A phenylalanine on a loop marked one side of the binding site on the outer membrane lipoprotein carrier protein LolA from Eubacteriales, beside strands rich in nonpolar side chains. All structures and binding effects described here were computed, not measured.

The target sequence: MKKIAFFLPLMLLFAGCTAQEPAAENIREHFDTLAGFAAHVKIFSDFGNSALEYELDYAYNREGSDHLVLTAPEPVAGIEATIDGEESFLLRYGGAELEDGMPPVRGVTPADGVYWLLRELRESEPLELWGEPVNGTPALVLRYEGEADGVTVMRQVWLTKDGLQPLCAEVYADGTRALLITFSDYREGAALPEPISEQPAEPGAEAAPEQAGPPAE

The starting 67-residue minibinder: RRRRDDDDDDDRRRLFLRLAFYALALFRGGDDDAEEALAFFEDILENGADFDEEEMEEILERFRRRR

Folding the sequences together gives this model.
């Protein structure tokens, strides 16, 4: 009997807090503690008189580099990238590798736009935060402004209100939209790409023990 | 023997990767070399890879040093 009464006041307090709106700190904490996610991503890249649309599968793991695999258009399908922001940008395709460069302006290109968007969600205070629906889905909208490599960068990101999942984002460089990023099939959890699933693990062979035993997955 | 087909494919893939890198990492309006490389890459994406390695190398050579 006492526990029922205790739970009732506690639930009312929680309902009051969550009904108001998530604070920017709660959004930062959500992304800073996120173990990982996988999603399908479309990136529309606008470059003067040309515009290209890429599709890719993106994997974030908090304890590793970000990883993507291009899926469209067909000529680039299967190109992989491993991104560690300021440290490295590695491309792979059919056994060939390229590790020669970094985007000259951080976070305004298809190569690293998602990486730096996620960094901003984890680390920055938005200039504005408001709610609006996106295609019938309740959404939070965050607008960030800053500079990267001498370029004024504005990011605007739409998150689901329930679960804070990315829906889409726009990246502006010096007042012109450089990227439109759209997320689908968003799934949270430790998304470990191929390396572990490709090789059965031996006990004591550093590979995950679940590979050596009955698979949990 | 015909083993050189595999090495030729590897060389072509590296060249394509360099072009893809510049297209994926480019941020420069008003650079004629950047616009030409992007137009070349766009043509590959829309029409398939119907160009030889010499043409690709020539474009990438103009990119080797950005200004």

The binder met the target with its first two helices and the loop between them. Each round mutated the best design so far, called the reference, and was compared with it.

## Round 1: R28N+E42L

With R28N+E42L, predicted binding deteriorated relative to the reference. Binder Asn28 settled against target Phe47, which the arginine had only grazed. Leu42 kept the glutamate's contact with target Leu52 but could not replace its hydrogen bond to Ser50, and binder Phe21 left target Leu98. Either loss may have mattered.

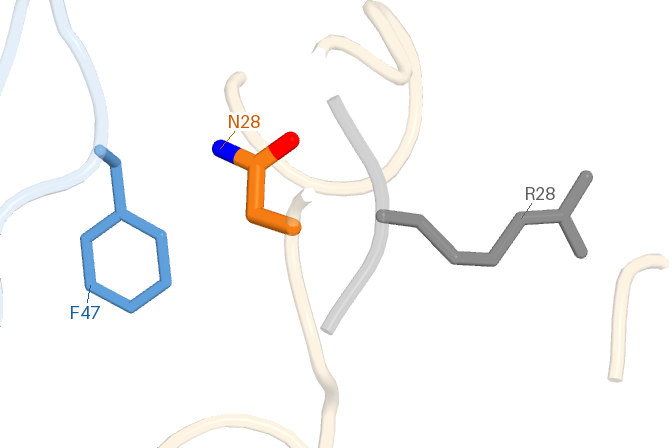
R28N is shown beside target Phe47, with the old side chain gray, the new one orange and the target blue. Only one of the repeated predictions is pictured each time, with dashes for its possible hydrogen bonds; only those that persist from model to model count as bonds in the text.

## Round 2: R14E+L38F

Carrying R14E+L38F, the binder was predicted to bind far less readily. Binder Arg14 had brushed target Ala96 and Glu97, and binder Leu38 had rested on target Phe47. The variant could not be placed reliably, so charge repulsion and crowding by the new ring remained conjectures.

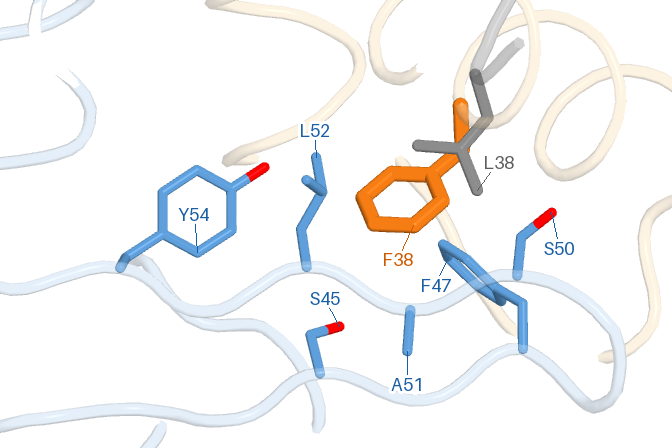
L38F is shown with target Ser45, Phe47, Ser50, Ala51, Leu52 and Tyr54.

## Round 3: R18K+L24Y

R18K+L24Y made the binder's modelled hold much looser. Binder Arg18 had touched target Leu98, while binder Leu24 lay against target Tyr54 and Leu70, its backbone hydrogen-bonded to Thr109 and Ala111. No dependable structure emerged, but a rigid, polar-tipped tyrosine may have suited that space poorly.

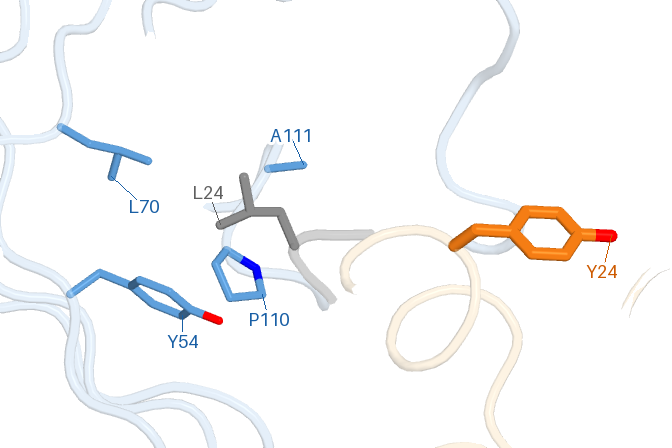
L24Y, overlaid on the earlier design's pose, is shown with target Tyr54, Leu70, Pro110 and Ala111.

## Round 4: A20W+A23V+G29M

Following A20W+A23V+G29M, the complex showed severely impaired predicted binding. The small original residues had lightly touched target Ile79, Tyr54 and Phe47, respectively. Enlarging all three perhaps demanded too much room, although the variant's position was too uncertain to tell.

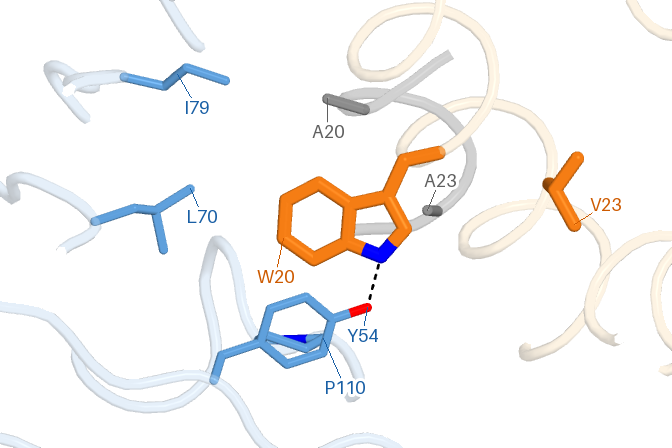
A20W and A23V are shown with target Tyr54, Leu70, Ile79 and Pro110.

## Round 5: L24M+A25T

Computed engagement of the target by the L24M+A25T variant intensified, and it became the reference. Binder Met24 preserved the leucine's contacts and backbone hydrogen bonds while also reaching target Pro110 and Ala111. Binder Thr25 stayed on target Pro103, and binder Arg28 gained target Thr176. Flexible methionine plausibly filled the site better than leucine or tyrosine, though its contribution was not isolated.

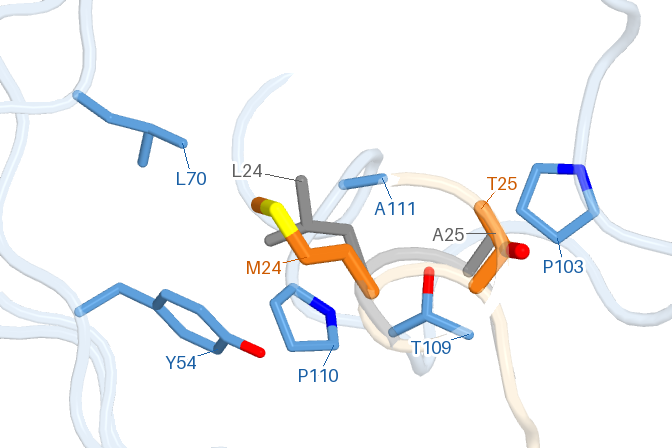
L24M and A25T are shown with target Tyr54, Leu70, Pro103, Thr109, Pro110 and Ala111.

## Round 6: F16L+A20T+E35D

For F16L+A20T+E35D, predicted binding got better, and all three mutations were kept. Binder Leu16 retained target Tyr93 but gave up Pro75, Val76 and Ile79. Binder Thr20 took up the latter two, suggesting that modest growth fitted here. Binder Asp35 just reached target Asn49. Elsewhere, binder Arg28 exchanged target Thr176 for a salt bridge with Asp174, and binder Leu45 shifted from target Leu52 and Pro75 to Val76.

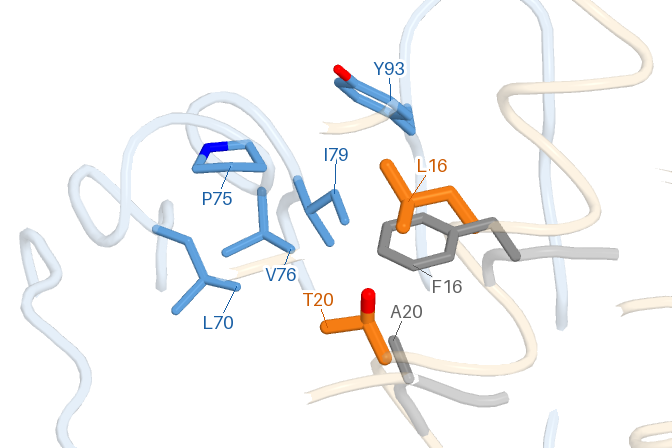
F16L and A20T are shown with target Leu70, Pro75, Val76, Ile79 and Tyr93.

## Round 7: R1Y+F21L+F41Y

With R1Y+F21L+F41Y, predicted binding remained essentially unchanged, and the reference stood. Binder position 1 made no lasting contact in either form. Binder Leu21 kept target Phe89, Leu91 and Asp100 and added Leu98, while binder Tyr41 kept target Leu52, Tyr54 and Val76. Both sites apparently tolerated another large, mostly nonpolar side chain.

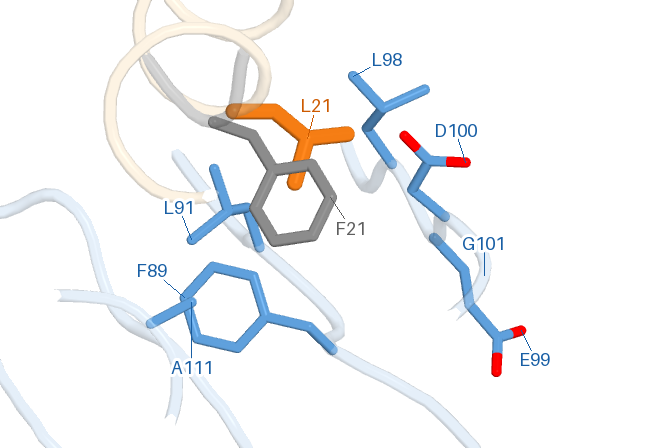
F21L is shown with target residues including Phe89, Leu91, Leu98 and Asp100.

## Round 8: D11R+A34V

Carrying D11R+A34V, the binder was expected to bind more readily and became the reference. Neither position touched the target steadily, before or after, so any effect was presumably indirect. Binder Phe27 gained target Thr109, binder Gly29 formed a backbone hydrogen bond with target Phe47, and binder Asp35 hydrogen-bonded to target Asn49. Binder Leu16 lost target Tyr93.

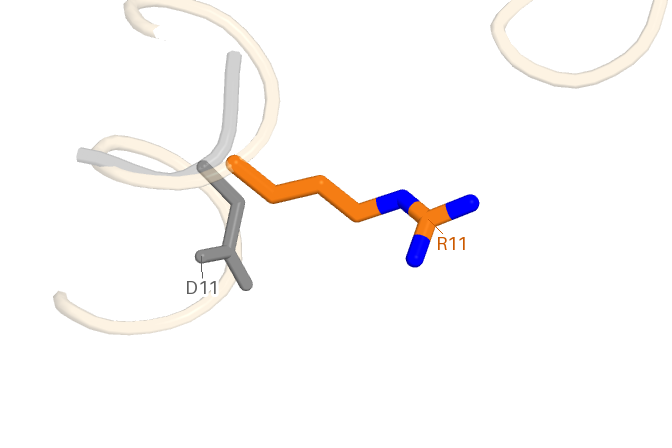
D11R is shown with no target residue near enough to draw.

## Round 9: R14E+R28N

R14E+R28N left the modelled hold neither appreciably tighter nor looser, and was not adopted. Binder Glu14 lost the arginine's contact with target Ala96. Binder Asn28 gave up the salt bridge to target Asp174 and merely grazed Phe47. Neither arginine seemed essential, although new contacts of binder Thr20 and Met24 with target Leu91 and Phe89, respectively, may have compensated.

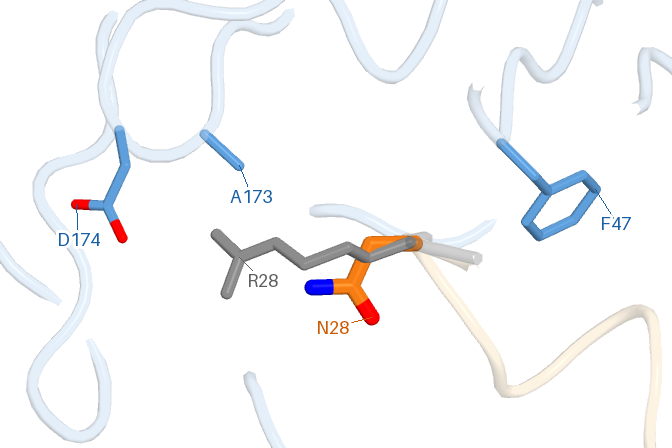
R28N is shown with target Phe47, Ala173 and Asp174.

## Round 10: T20V+G30A+A49V

Following T20V+G30A+A49V, predicted binding was impaired. Binder Val20 added target Val76 and Leu91, binder Ala30 met target Pro104, and binder Val49 lost a faint contact with target Pro75. However, the binder's loop lost its links to target Phe47, Thr109 and Asp174. Replacing a flexible glycine may have disturbed the loop enough to outweigh the added packing.

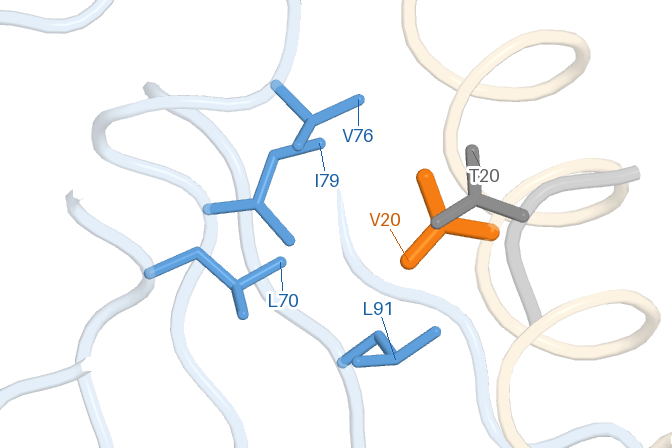
T20V is shown with target Leu70, Val76, Ile79 and Leu91.

## Round 11: R28N+L38F

Computed engagement by the R28N+L38F variant waned sharply. Binder Phe38 spread beyond target Phe47 to Ser50, Ala51 and Leu52, but the salt bridge and binder Gly29's backbone bond disappeared. L38F had now featured in two large declines, whereas its partner mutations were tolerated together in round 9. The larger ring was therefore the likelier cause, perhaps by displacing the binder's loop.

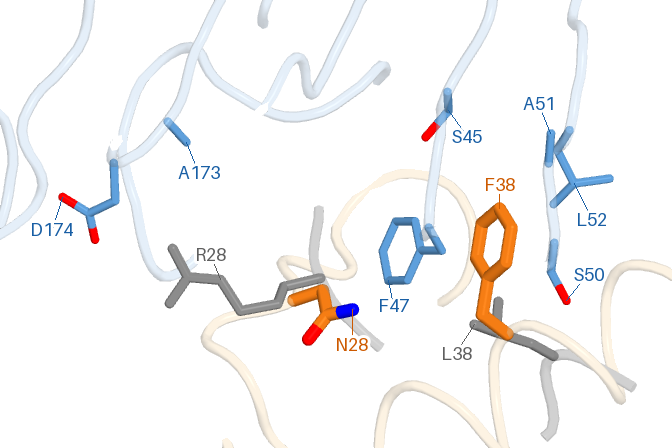
L38F and R28N are shown with target residues including Phe47, Ser50, Leu52 and Asp174.

## Round 12: R28N+E61D

For R28N+E61D, predicted binding got worse. Binder Asn28 again lacked the salt bridge, and binder Phe27 lost target Thr109. Position 61, on the binder's third helix, had no steady contact either way. Round 9 had absorbed the same losses, so the contacts did not explain the difference.

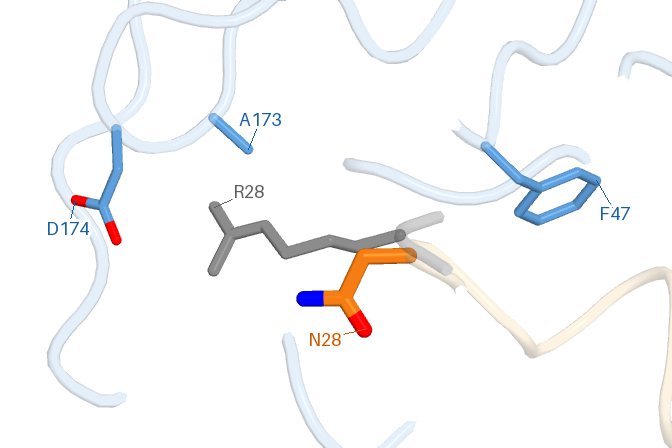
R28N is shown near target Phe47, Ala173 and Asp174.

## Round 13: L38M+L45H

With L38M+L45H, modelled binding deteriorated against the reference. Binder Met38 traded target Phe47 for Leu52. Binder His45 only skimmed target Pro75, whereas leucine had covered Pro73 and Val76, a nonpolar patch probably less suited to histidine. Hydrogen bonds to target Phe47 and Asn49 also vanished, and neither mutation could be blamed alone.

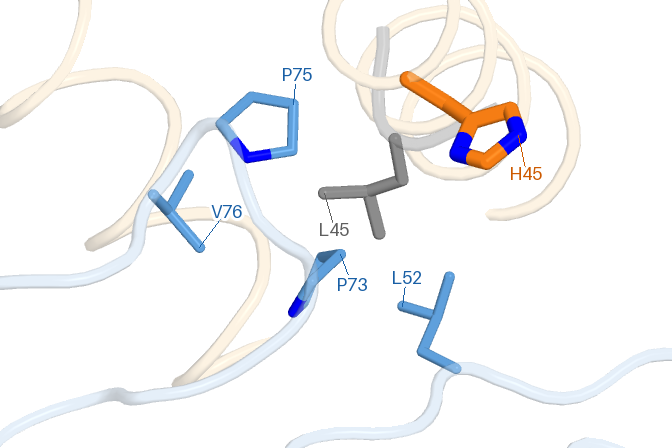
L45H is shown with target Leu52, Pro73, Pro75 and Val76.

## Round 14: R18F+F21T

Carrying R18F+F21T, the binder was predicted to bind much less readily. Binder Phe18 kept the contact with target Leu98, but binder Thr21 no longer reached target Phe89 or Asp100, and binder Leu17 lost target Ile79 and Arg92. Since leucine had been tolerated at position 21, threonine was plausibly too short and polar for this hydrophobic surface.

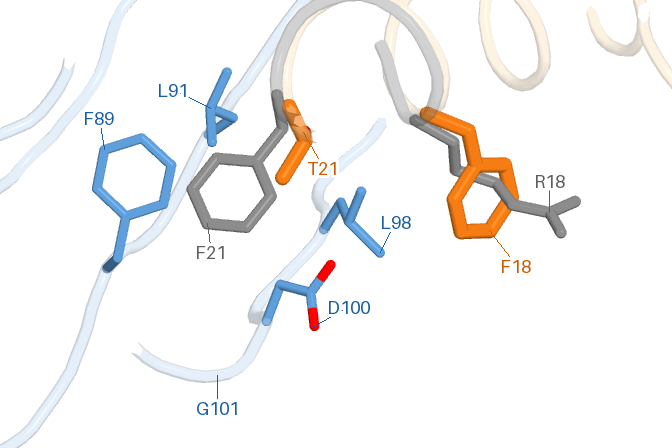
F21T and R18F are shown with target Phe89, Leu91, Leu98, Asp100 and Gly101.

## Round 15: R13M+G30Q

R13M+G30Q loosened the computed hold. Binder Met13 lay on target Tyr93 as arginine had, while binder Gln30 brushed target Pro104 instead of Asn49. The polar links to target Asp174, Phe47 and Asn49 were lost. As in round 10, replacing binder Gly30 may have reshaped the loop.

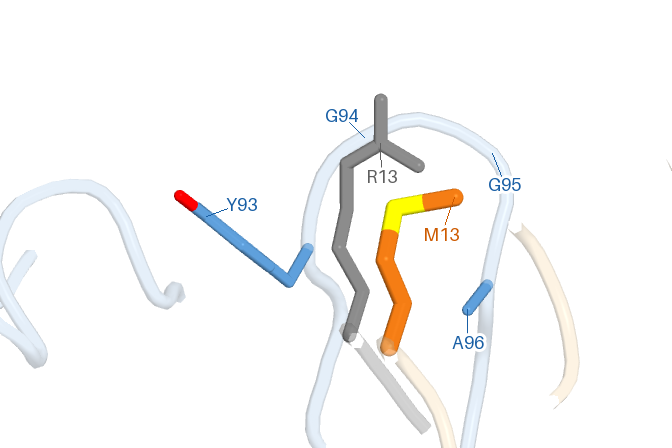
R13M is shown with target Tyr93, Gly94, Gly95 and Ala96.

## Round 16: R14I+G29I

Following R14I+G29I, the complex showed greatly impaired predicted binding. Binder Ile14 still touched target Ala96, but binder Ile29 lost the glycine's backbone bond to target Phe47, and binder Asp35 released target Asn49. The loop may have needed a conformation that glycine adopts easily, which would also fit the decline with G29M in round 4.

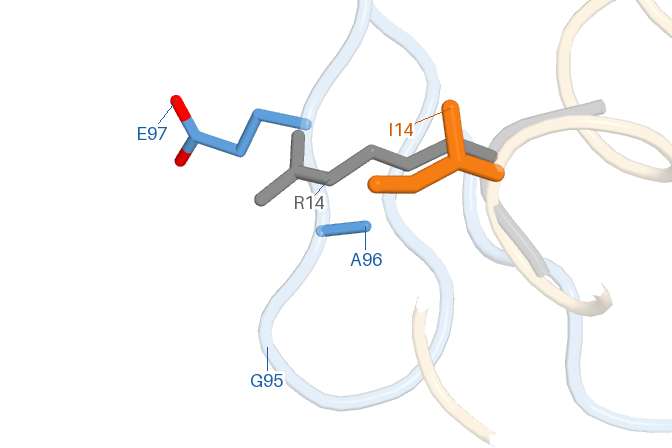
R14I is shown with target Gly95, Ala96 and Glu97.

## What the predictions favored

The best design came from round 8. It carried D11R+F16L+A20T+L24M+A25T+A34V+E35D and was predicted to bind far better than the start, with a confidently modelled interface.

Its sequence: RRRRDDDDDDRRRRLLLRLTFYAMTLFRGGDDDVDEALAFFEDILENGADFDEEEMEEILERFRRRR

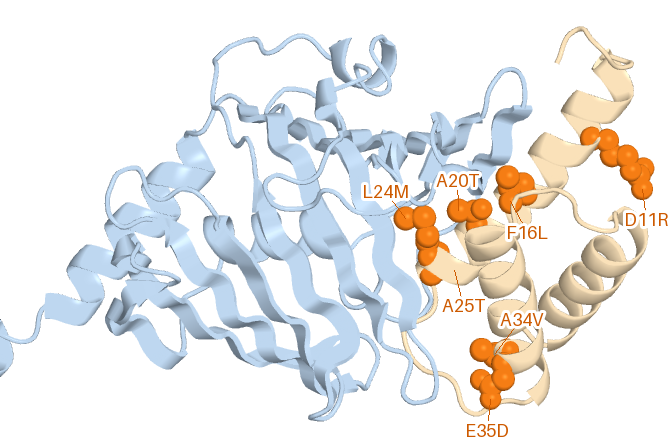
The final complex is shown with the target pale blue, the binder pale orange and the side chains differing from the start as orange spheres.

The predictions favored a hydrophobic face on the binder's first helix. Leu17 and a large nonpolar residue at 21, phenylalanine or leucine, covered the target strands around Leu91 and Leu98. A modest side chain such as threonine at 20 met target Ile79, and flexible methionine at 24 fitted against target Tyr54, Leu70 and Pro110 while keeping its backbone hydrogen bonds.

In the binder's loop, they favored Phe27 against target Val105 and Val108, and glycines at 29 and 30, with the backbone bond to target Phe47 intact. The salt bridge from binder Arg28 appeared dispensable in one combination. On the second helix, they favored leucines at 38 and 45, an aromatic ring at 41, and Asp35 within reach of target Asn49.

Because mutations always came in groups, the choices to avoid were inferences: aromatic bulk at binder positions 20, 24 or 38, polar residues at 21 or 45, and replacement of either loop glycine. Added packing did not improve predicted binding when the loop lost its hold on the target.